Side-chain replacements in a minibinder against a molybdenum cofactor oxidoreductase dimerisation domain

The binder covers a patch of strands and loops where two tryptophans, a phenylalanine and several aliphatic side chains lie among polar groups. This surface belongs to a molybdenum cofactor oxidoreductase dimerisation domain-containing protein from Gammaproteobacteria. Nothing here is measured: the complexes are predicted, and every effect on binding is computed from them.

Target sequence: MVNSLITSHVSGARLRRGERVELAGKAWDSGAGIEAVEVSADGGQSWRDATLQRDLGRFAWREFRFDLDTSRPGPLNVAVRARSRSGAKQPDKLTPNPSGYHDNIVQTVSLEVA

Starting binder, 66 residues: MLQKLQKKLIKLWEKLDKKYPGQIAPVLDNIIKKAIKKVGHKVKMMPKTEKDAKAMIKIIKEEYGV

Structure prediction before any mutation:
């Protein structure tokens, strides 16, 4: 099972327009290791690679970071999905969880740019 | 409120990572399994309700002492 977690922000956080904001979080799996983490700031319509931090071992968290674009006011619907070296990836909101693994759907965080 | 509990969970998970360096994945899996058993329904690693968040915090503190 591939998992991810945003640790830098929770839903409801407010950002200032033009502020430099770094999203950060962790990804992990059952021991194959994390290959990539992708971030969407538009609710899953488009995805860009996050910067993975040092690999600390296959049972450790893999840290990731991503600079959020705060240049426009309004909602940022942030989602994160991880991909394992095994080829497994987290399902997005548009894809049901096919394995029945109940907590690996991509995490989302709703932020507001003032 | 939920946001305060979610922030507390993040801090607890970071403490767990320090306690189990390089071995956090099986610890997180155990916590979620126990949370589901305790509340009787699916629970996300970032809970969406205060009830689920409180249950997860309790399990972390009781089982792992952080």
């Amino acid at each position: 099972m591939v998992n991810s977690l945003i640790t830098s922000h929770v839903s409801g956080a407010r950002l200032r327009r033009g502020e430099r904001v770094e999203l950060a979080g962790k990804a992990w799996d059952s021991g194959a290791g994390i290959e990539a983490v992708e971030v969407s700031a538009d609710g899953g319509q488009s995805w860009r690679d996050a910067t993975l931090q040092r690999d600390l071992g296959r049972f450790a968290w893999r840290e990731f970071r991503f600079d959020l674009d705060t240049s426009r006011p309004g909602p940022l619907n942030v989602a994160v999905r991880a991909r394992s070296r095994s080829g497994a990836k987290q399902p997005d909101k548009l894809t049901p969880n096919p394995s029945g693994y109940h907590d690996n759907i991509v995490q989302t965080v709703s932020l507001e740019v003032a | 409120m939920l946001q305060k509990l979610q922030k507390k969970l993040i801090k607890l998970w970071e403490k767990l990572d320090k306690k189990y360096p390089g071995q956090i994945a099986p610890v997180l899996d155990n916590i979620i399994k126990k949370a589901i058993k305790k509340v009787g329904h699916k629970v996300k690693m970032m809970p969406k309700t205060e009830k689920d968040a409180k249950a997860m915090i309790k399990i972390i503190k009781e089982e792992y002492g952080v």

At the outset, binder helix 1 runs across target V10, T7, L5 and W61. The start of helix 2 makes backbone hydrogen bonds with target F59 and sets side chains against target W28 and W61, while a later binder loop reaches target L5 and W28. Replacements are always in the binder, and each trial is compared with the parent sequence, meaning the leading design at that point.

1. I24V is predicted to be harmless, with no real gain either. Valine, a methyl group shorter, loses the contact with target A60 but keeps the one with W61 and the backbone hydrogen bond to F59. The extra reach of isoleucine seems dispensable. The parent sequence stays as it is.

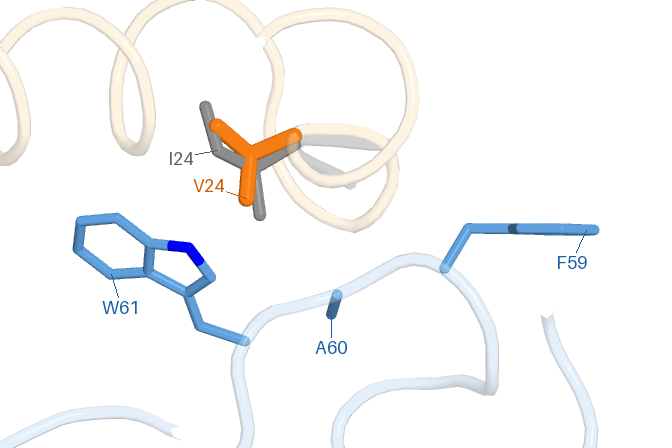
I24V beside target F59, A60 and W61, with the old side chain gray, the new one orange and target residues blue. The close-ups each come from a single predicted structure, whose polar contacts are dashed; the text goes by what most predictions agree on, which may be fewer bonds.

2. With M46F, computed binding goes down. The flexible methionine in the binder's loop rests against target L5, whereas the phenylalanine variant cannot be placed reliably on the target. A rigid ring may be hard to accommodate here, though there are no dependable contacts to confirm that. M46 is retained.

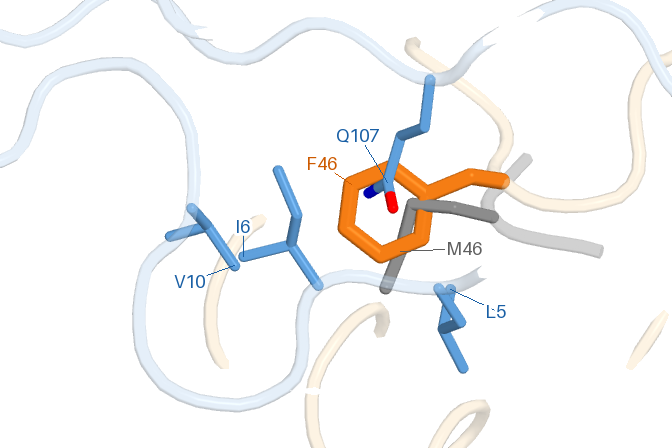
M46F with target L5, I6, V10 and Q107.

3. Q3A, H41K and K42N together are expected to help. Q3 in helix 1 lies against target V10 and hydrogen bonds to the backbone of S11, while alanine only grazes them. In the loop, position 41 has no lasting contact before or after, and N42 gains just a faint touch on target L94. The contacts do not explain the gain, and no single replacement can be credited. All three enter the parent sequence.

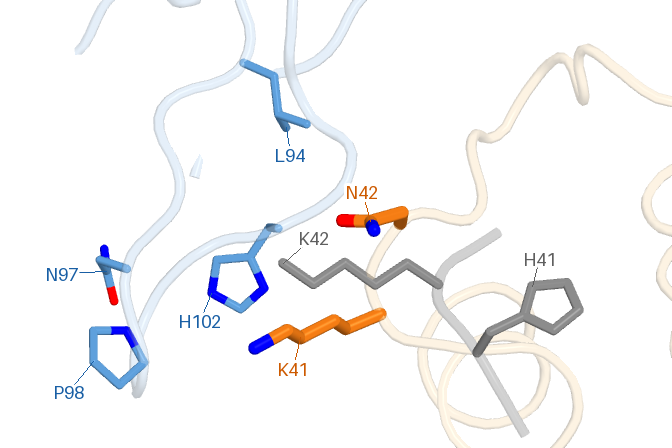
K42N and H41K with target L94, N97, P98 and H102.

4. E14K is computed to be favorable. The glutamate in helix 1 brushes target T7, and lysine brushes both T7 and W61. Elsewhere, binder D29 gains a hydrogen bond to target W28. Since the direct contacts are so light, the charge reversal may act by subtly changing how the binder sits. K14 is carried forward.

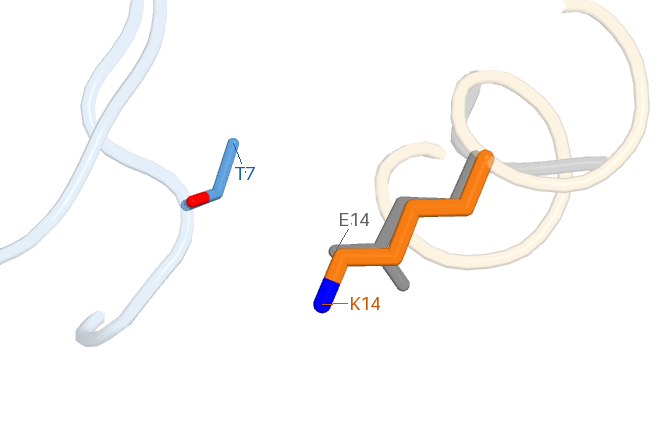
E14K next to target T7.

5. K14I is predicted to be harmful. Isoleucine still skims target W61 but loses T7, and the hydrogen bonds from binder D17 to target W61 and binder D29 to target W28 disappear. New contacts with target D103, I105 and T108 evidently do not compensate. Having outdone both glutamate and isoleucine, lysine stays, perhaps because a long, positive side chain suits this edge.

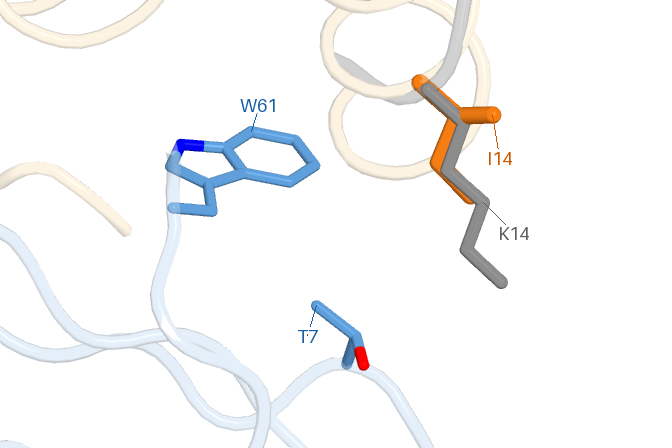
K14I with target T7 and W61.

6. Computed binding drops when Q6H is paired with K44H. H6 sits more firmly on target V10 than glutamine does. In the loop, K44 has a salt bridge and a hydrogen bond to target D103, which histidine trades for packing against D103 and Q107 and a hydrogen bond to the I105 backbone. Binder D17 and D29 again lose their bonds to the target tryptophans. Either replacement could be responsible, and neither is kept.

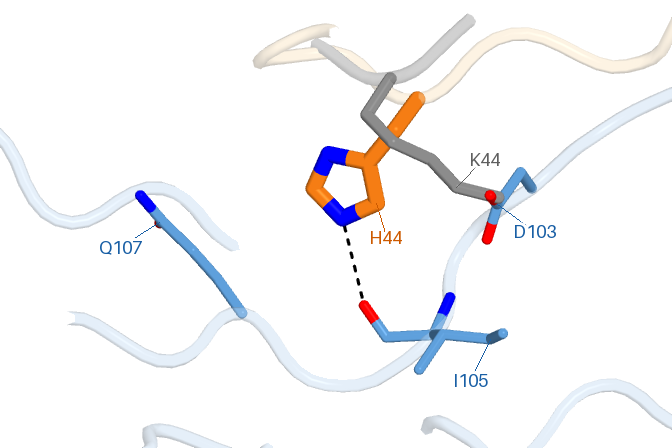
K44H with target D103, I105 and Q107.

7. L28F is expected to hurt badly. The leucine in helix 2 contacts both target W28 and W61, while phenylalanine keeps W28 but swaps W61 for H102. Binder V43 gains backbone bonds to target Y101 and D103, yet W13 leaves target L5, D17 loses its bond to W61, and G22 loses its backbone bond to A60. The likely reading is that a ring fits poorly by the tryptophans and displaces the binder. L28 stays.

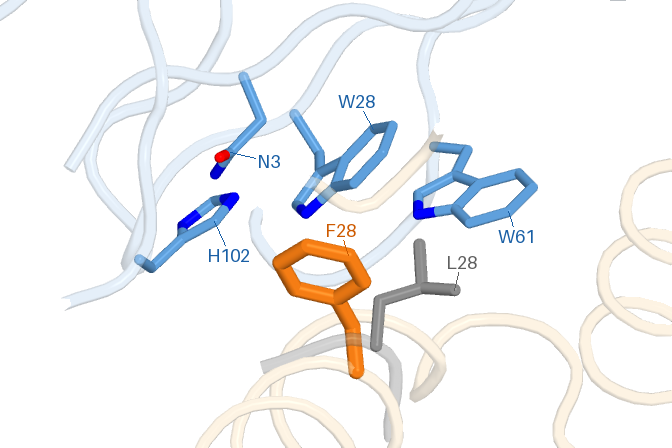
L28F among target N3, W28, W61 and H102.

8. Computed binding goes up with W13F. Both rings reach from helix 1 to target L5 and W61, so the contacts alone do not explain the difference. The smaller, wholly nonpolar phenyl group may simply fit this hydrophobic spot more comfortably. F13 joins the parent sequence.

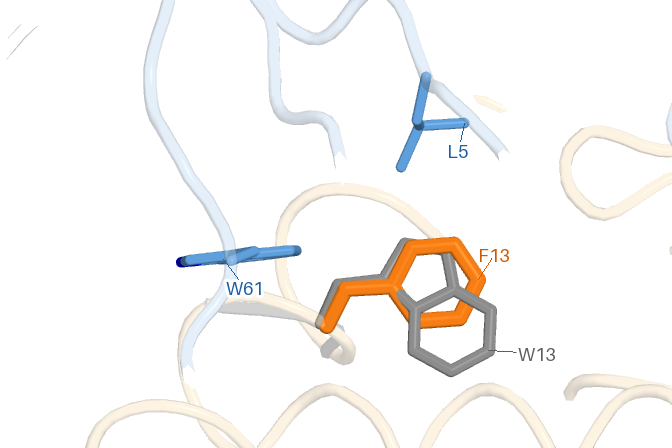
W13F against target L5 and W61.

9. Combining I10L, I32F and K44G leaves computed binding about level. L10 keeps the contact with target T7 and adds L5, and position 32 in helix 2 moves from target H102 to M1. K44, which in this parent only grazes target D103 and V106, becomes a glycine with no persistent contact. These positions look tolerant, although opposing effects could be cancelling. The set is not adopted.

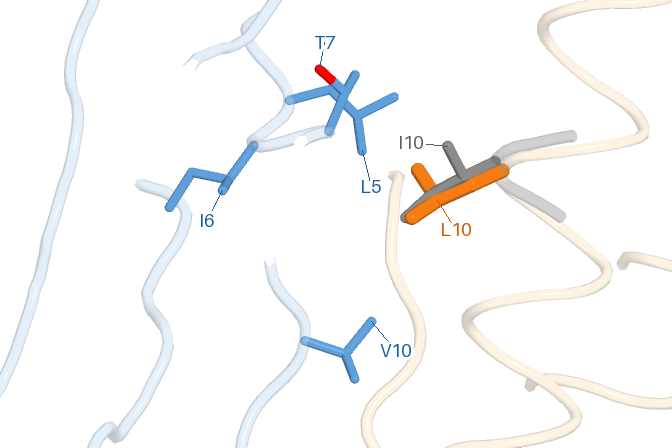
I10L with target L5, I6, T7 and V10.

10. I32S is predicted to be harmless. The isoleucine's contact with target H102 gives way to a hydrogen bond from serine to target D103, suggesting that this position need not be hydrophobic. Binder D29 also loses its bond to target W28 with no net cost, so that bond is probably not essential. The parent sequence is unchanged.

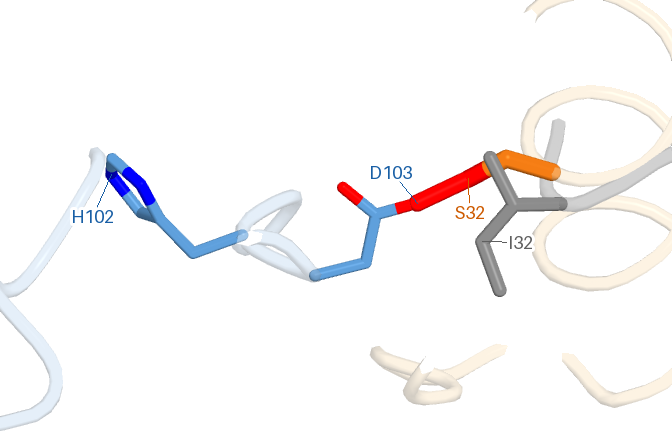
I32S near target H102 and D103.

11. K14E with D17E is computed to be unfavorable. Position 14 loses its light touch on target T7. E17, one methylene longer than aspartate, still lies against target W61 but no longer hydrogen bonds to it. Undoing the gain of trial 4 could account for the decline, so the share due to D17E is uncertain. Both are dropped.

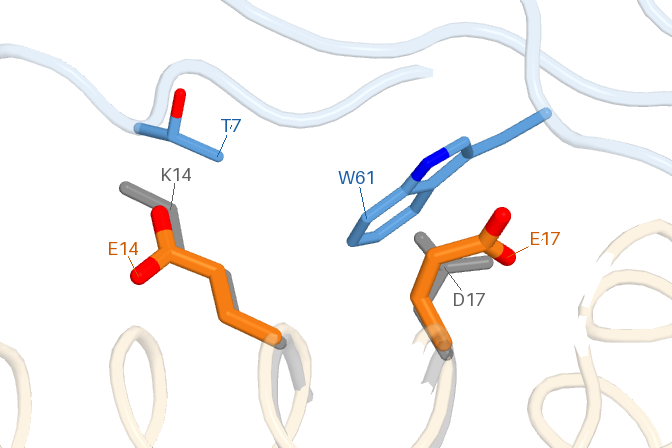
D17E and K14E with target T7 and W61.

12. A3G, F13M and L28H send computed binding sharply down. In the parent, A3 just reaches target V10, F13 covers L5 and W61, and L28 meets W28 and W61, but the variant has no trustworthy binding arrangement. Glycine can loosen a helix, methionine lacks the flat ring, and histidine brings polarity to a hydrophobic contact. Any of these could contribute, and none is kept.

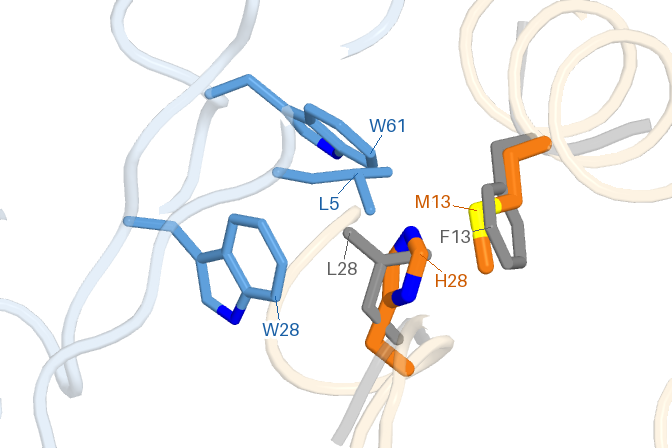
L28H and F13M with target L5, W28 and W61.

13. M46S is expected neither to help nor to hurt. Serine only skims target L5 and Q107 where methionine rests on L5, and binder K14 settles more closely against target W61. Together with trial 2, this suggests that the position accepts a smaller side chain more readily than a rigid, bulky one. The parent keeps M46.

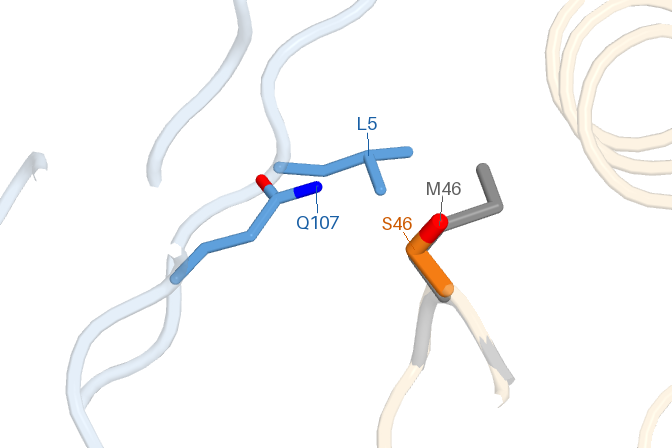
M46S beside target L5 and Q107.

14. The pair D17E and G22A is predicted to be harmful. Glutamate again fails to make aspartate's hydrogen bond to target W61. G22, in the loop before helix 2, bonds through its backbone to target A60, whereas alanine only brushes F59 and A60, possibly because the turn needs glycine's conformational freedom. The two effects cannot be separated, and the parent stands.

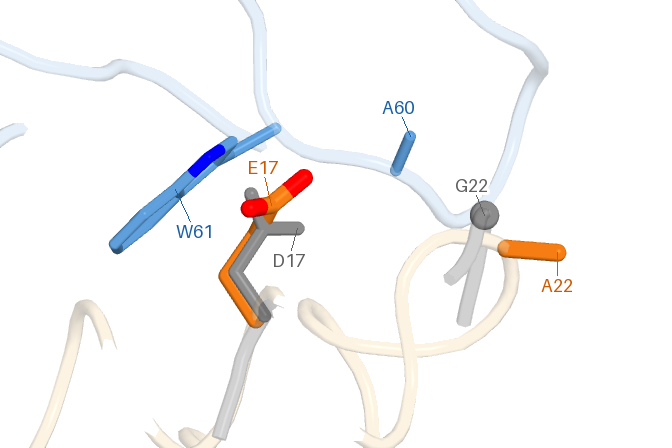
G22A and D17E with target A60 and W61.

15. L28Y with V43N is computed to be strongly unfavorable. Tyrosine keeps contact with target W28 and W61, while position 43 loses its faint touch on target D103. Binder D17 gains a salt bridge with target K26 and M45 reaches target L5, but the G22 backbone bond to target A60 goes, as it does with L28F. That parallel casts suspicion on the ring, without clearing V43N. Neither is carried forward.

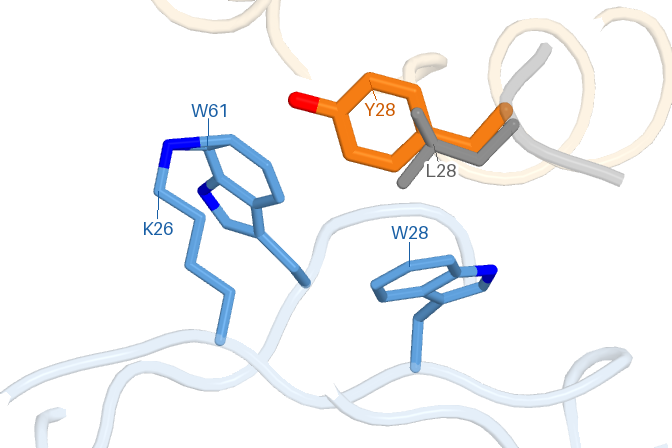
L28Y with target K26, W28 and W61.

16. I32D and K44G together are predicted to be helpful. Position 32 leaves target H102 and lightly touches N3, and position 44 exchanges glancing contacts with target D103 and V106 for one with I105. Meanwhile binder N42 comes to rest on target I105, and M46 on Q107. Glycine may let the loop settle closer, but K44G is also in the neutral trial 9, so the credit belongs to the pair. Both enter the parent sequence.

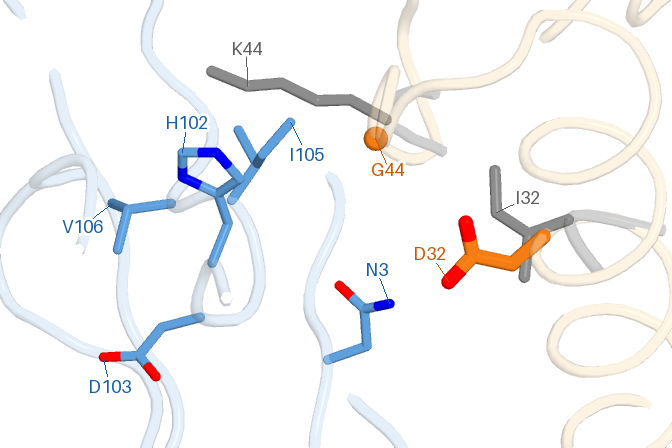
K44G and I32D with target N3, H102, D103, I105 and V106.

17. A3R plus G44I is expected to hurt severely. The small parent residues only graze the target, A3 at V10 and S11 and G44 at I105, and with the larger ones the modelled complex becomes unreliable. Crowding at either site or a stiffer loop is plausible but unconfirmed. A3 and G44 remain.

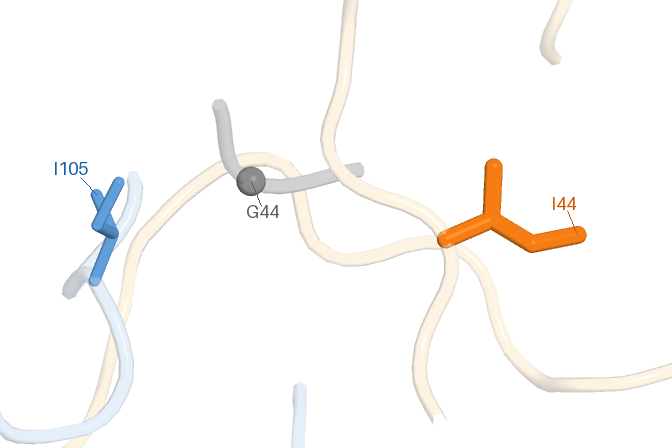
G44I near target I105, with the variant superimposed on the parent's pose.

18. Under F13Y, I24F and K48W, computed binding falls steeply. Y13 still meets target L5 and W61, and F24 keeps W61 and the backbone bond to F59 but loses A60. In the loop, W48 lies against target P96 in place of lysine's hydrogen bond to T108. Binder D17 comes away from target W61, and G22 loses its bond to A60. Added bulk around W61 may be the cause, though no replacement is isolated. All three are discarded.

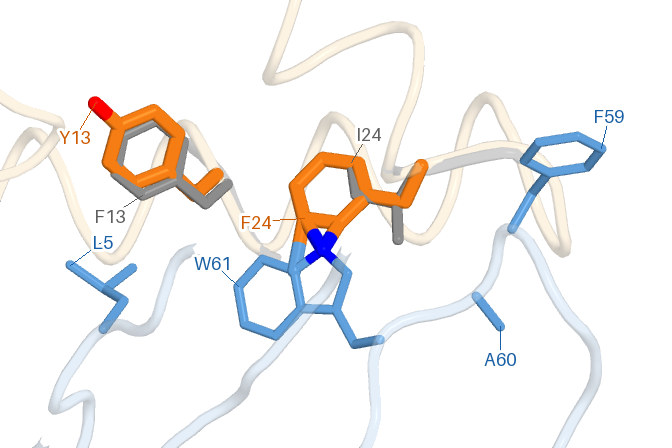
I24F and F13Y with target L5, F59, A60 and W61.

19. Q6V, P26F and V43Q are predicted to be very harmful as a group. In the parent, Q6 lies against target V10, P26 against F59, and V43 lightly against I105, but the variant yields no dependable placement. Losing proline might reshape the start of helix 2, and valine is a poorer helix former than glutamine, but the cause is unresolved. The parent is retained.

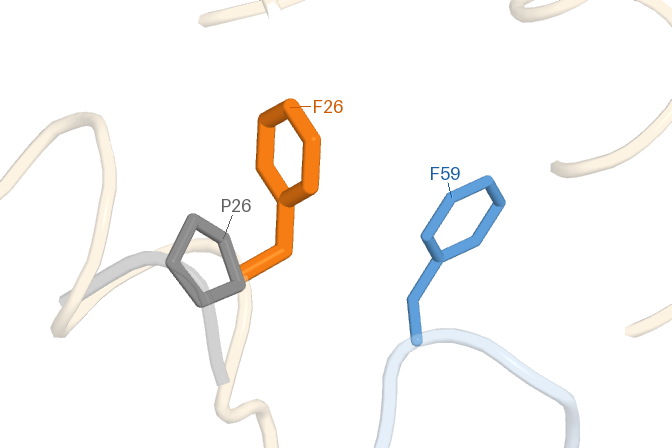
P26F beside target F59.

The best design overall comes from trial 16 and carries Q3A, W13F, E14K, I32D, H41K, K42N and K44G. Its predicted binding is far better than that of the start, and its interface is modelled with confidence.

Final binder: MLAKLQKKLIKLFKKLDKKYPGQIAPVLDNIDKKAIKKVGKNVGMMPKTEKDAKAMIKIIKEEYGV

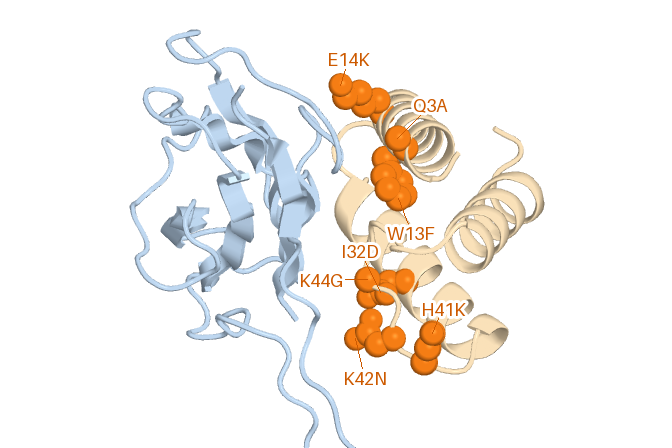
The final complex, with the target pale blue, the binder pale orange and side chains that differ from the start as orange spheres.

The predictions favor a binder that covers target L5, W28, F59 and W61 with closely fitting hydrophobic groups. Binder position 13 does better with phenylalanine than tryptophan against target L5 and W61, and position 28 does best with leucine against the two tryptophans. Position 24 takes isoleucine or valine. The backbone of binder I24 and A25 bonds to target F59 and that of G22 to target A60, with P26 resting on F59.

Around this center, the favored design has aspartate at binder position 17 to hydrogen bond with target W61, and lysine at 14. Binder Q6, K7 and I10 cover target V10 and T7, while D29 and M45 meet target W28. Binder position 32 can be polar, and aspartate there is favored along with glycine at 44, in a loop whose N42, M46 and K48 reach target I105, L5, Q107 and T108.

The predictions argue most clearly against phenylalanine at binder positions 28 and 46 and against isoleucine or glutamate at 14. With less certainty, because they come only in combinations, they also disfavor other rings at 28, glutamate at 17, and extra bulk at 22, 24, 26 or 44. New peripheral contacts are not expected to make up for disturbing the fit around target A60 and W61.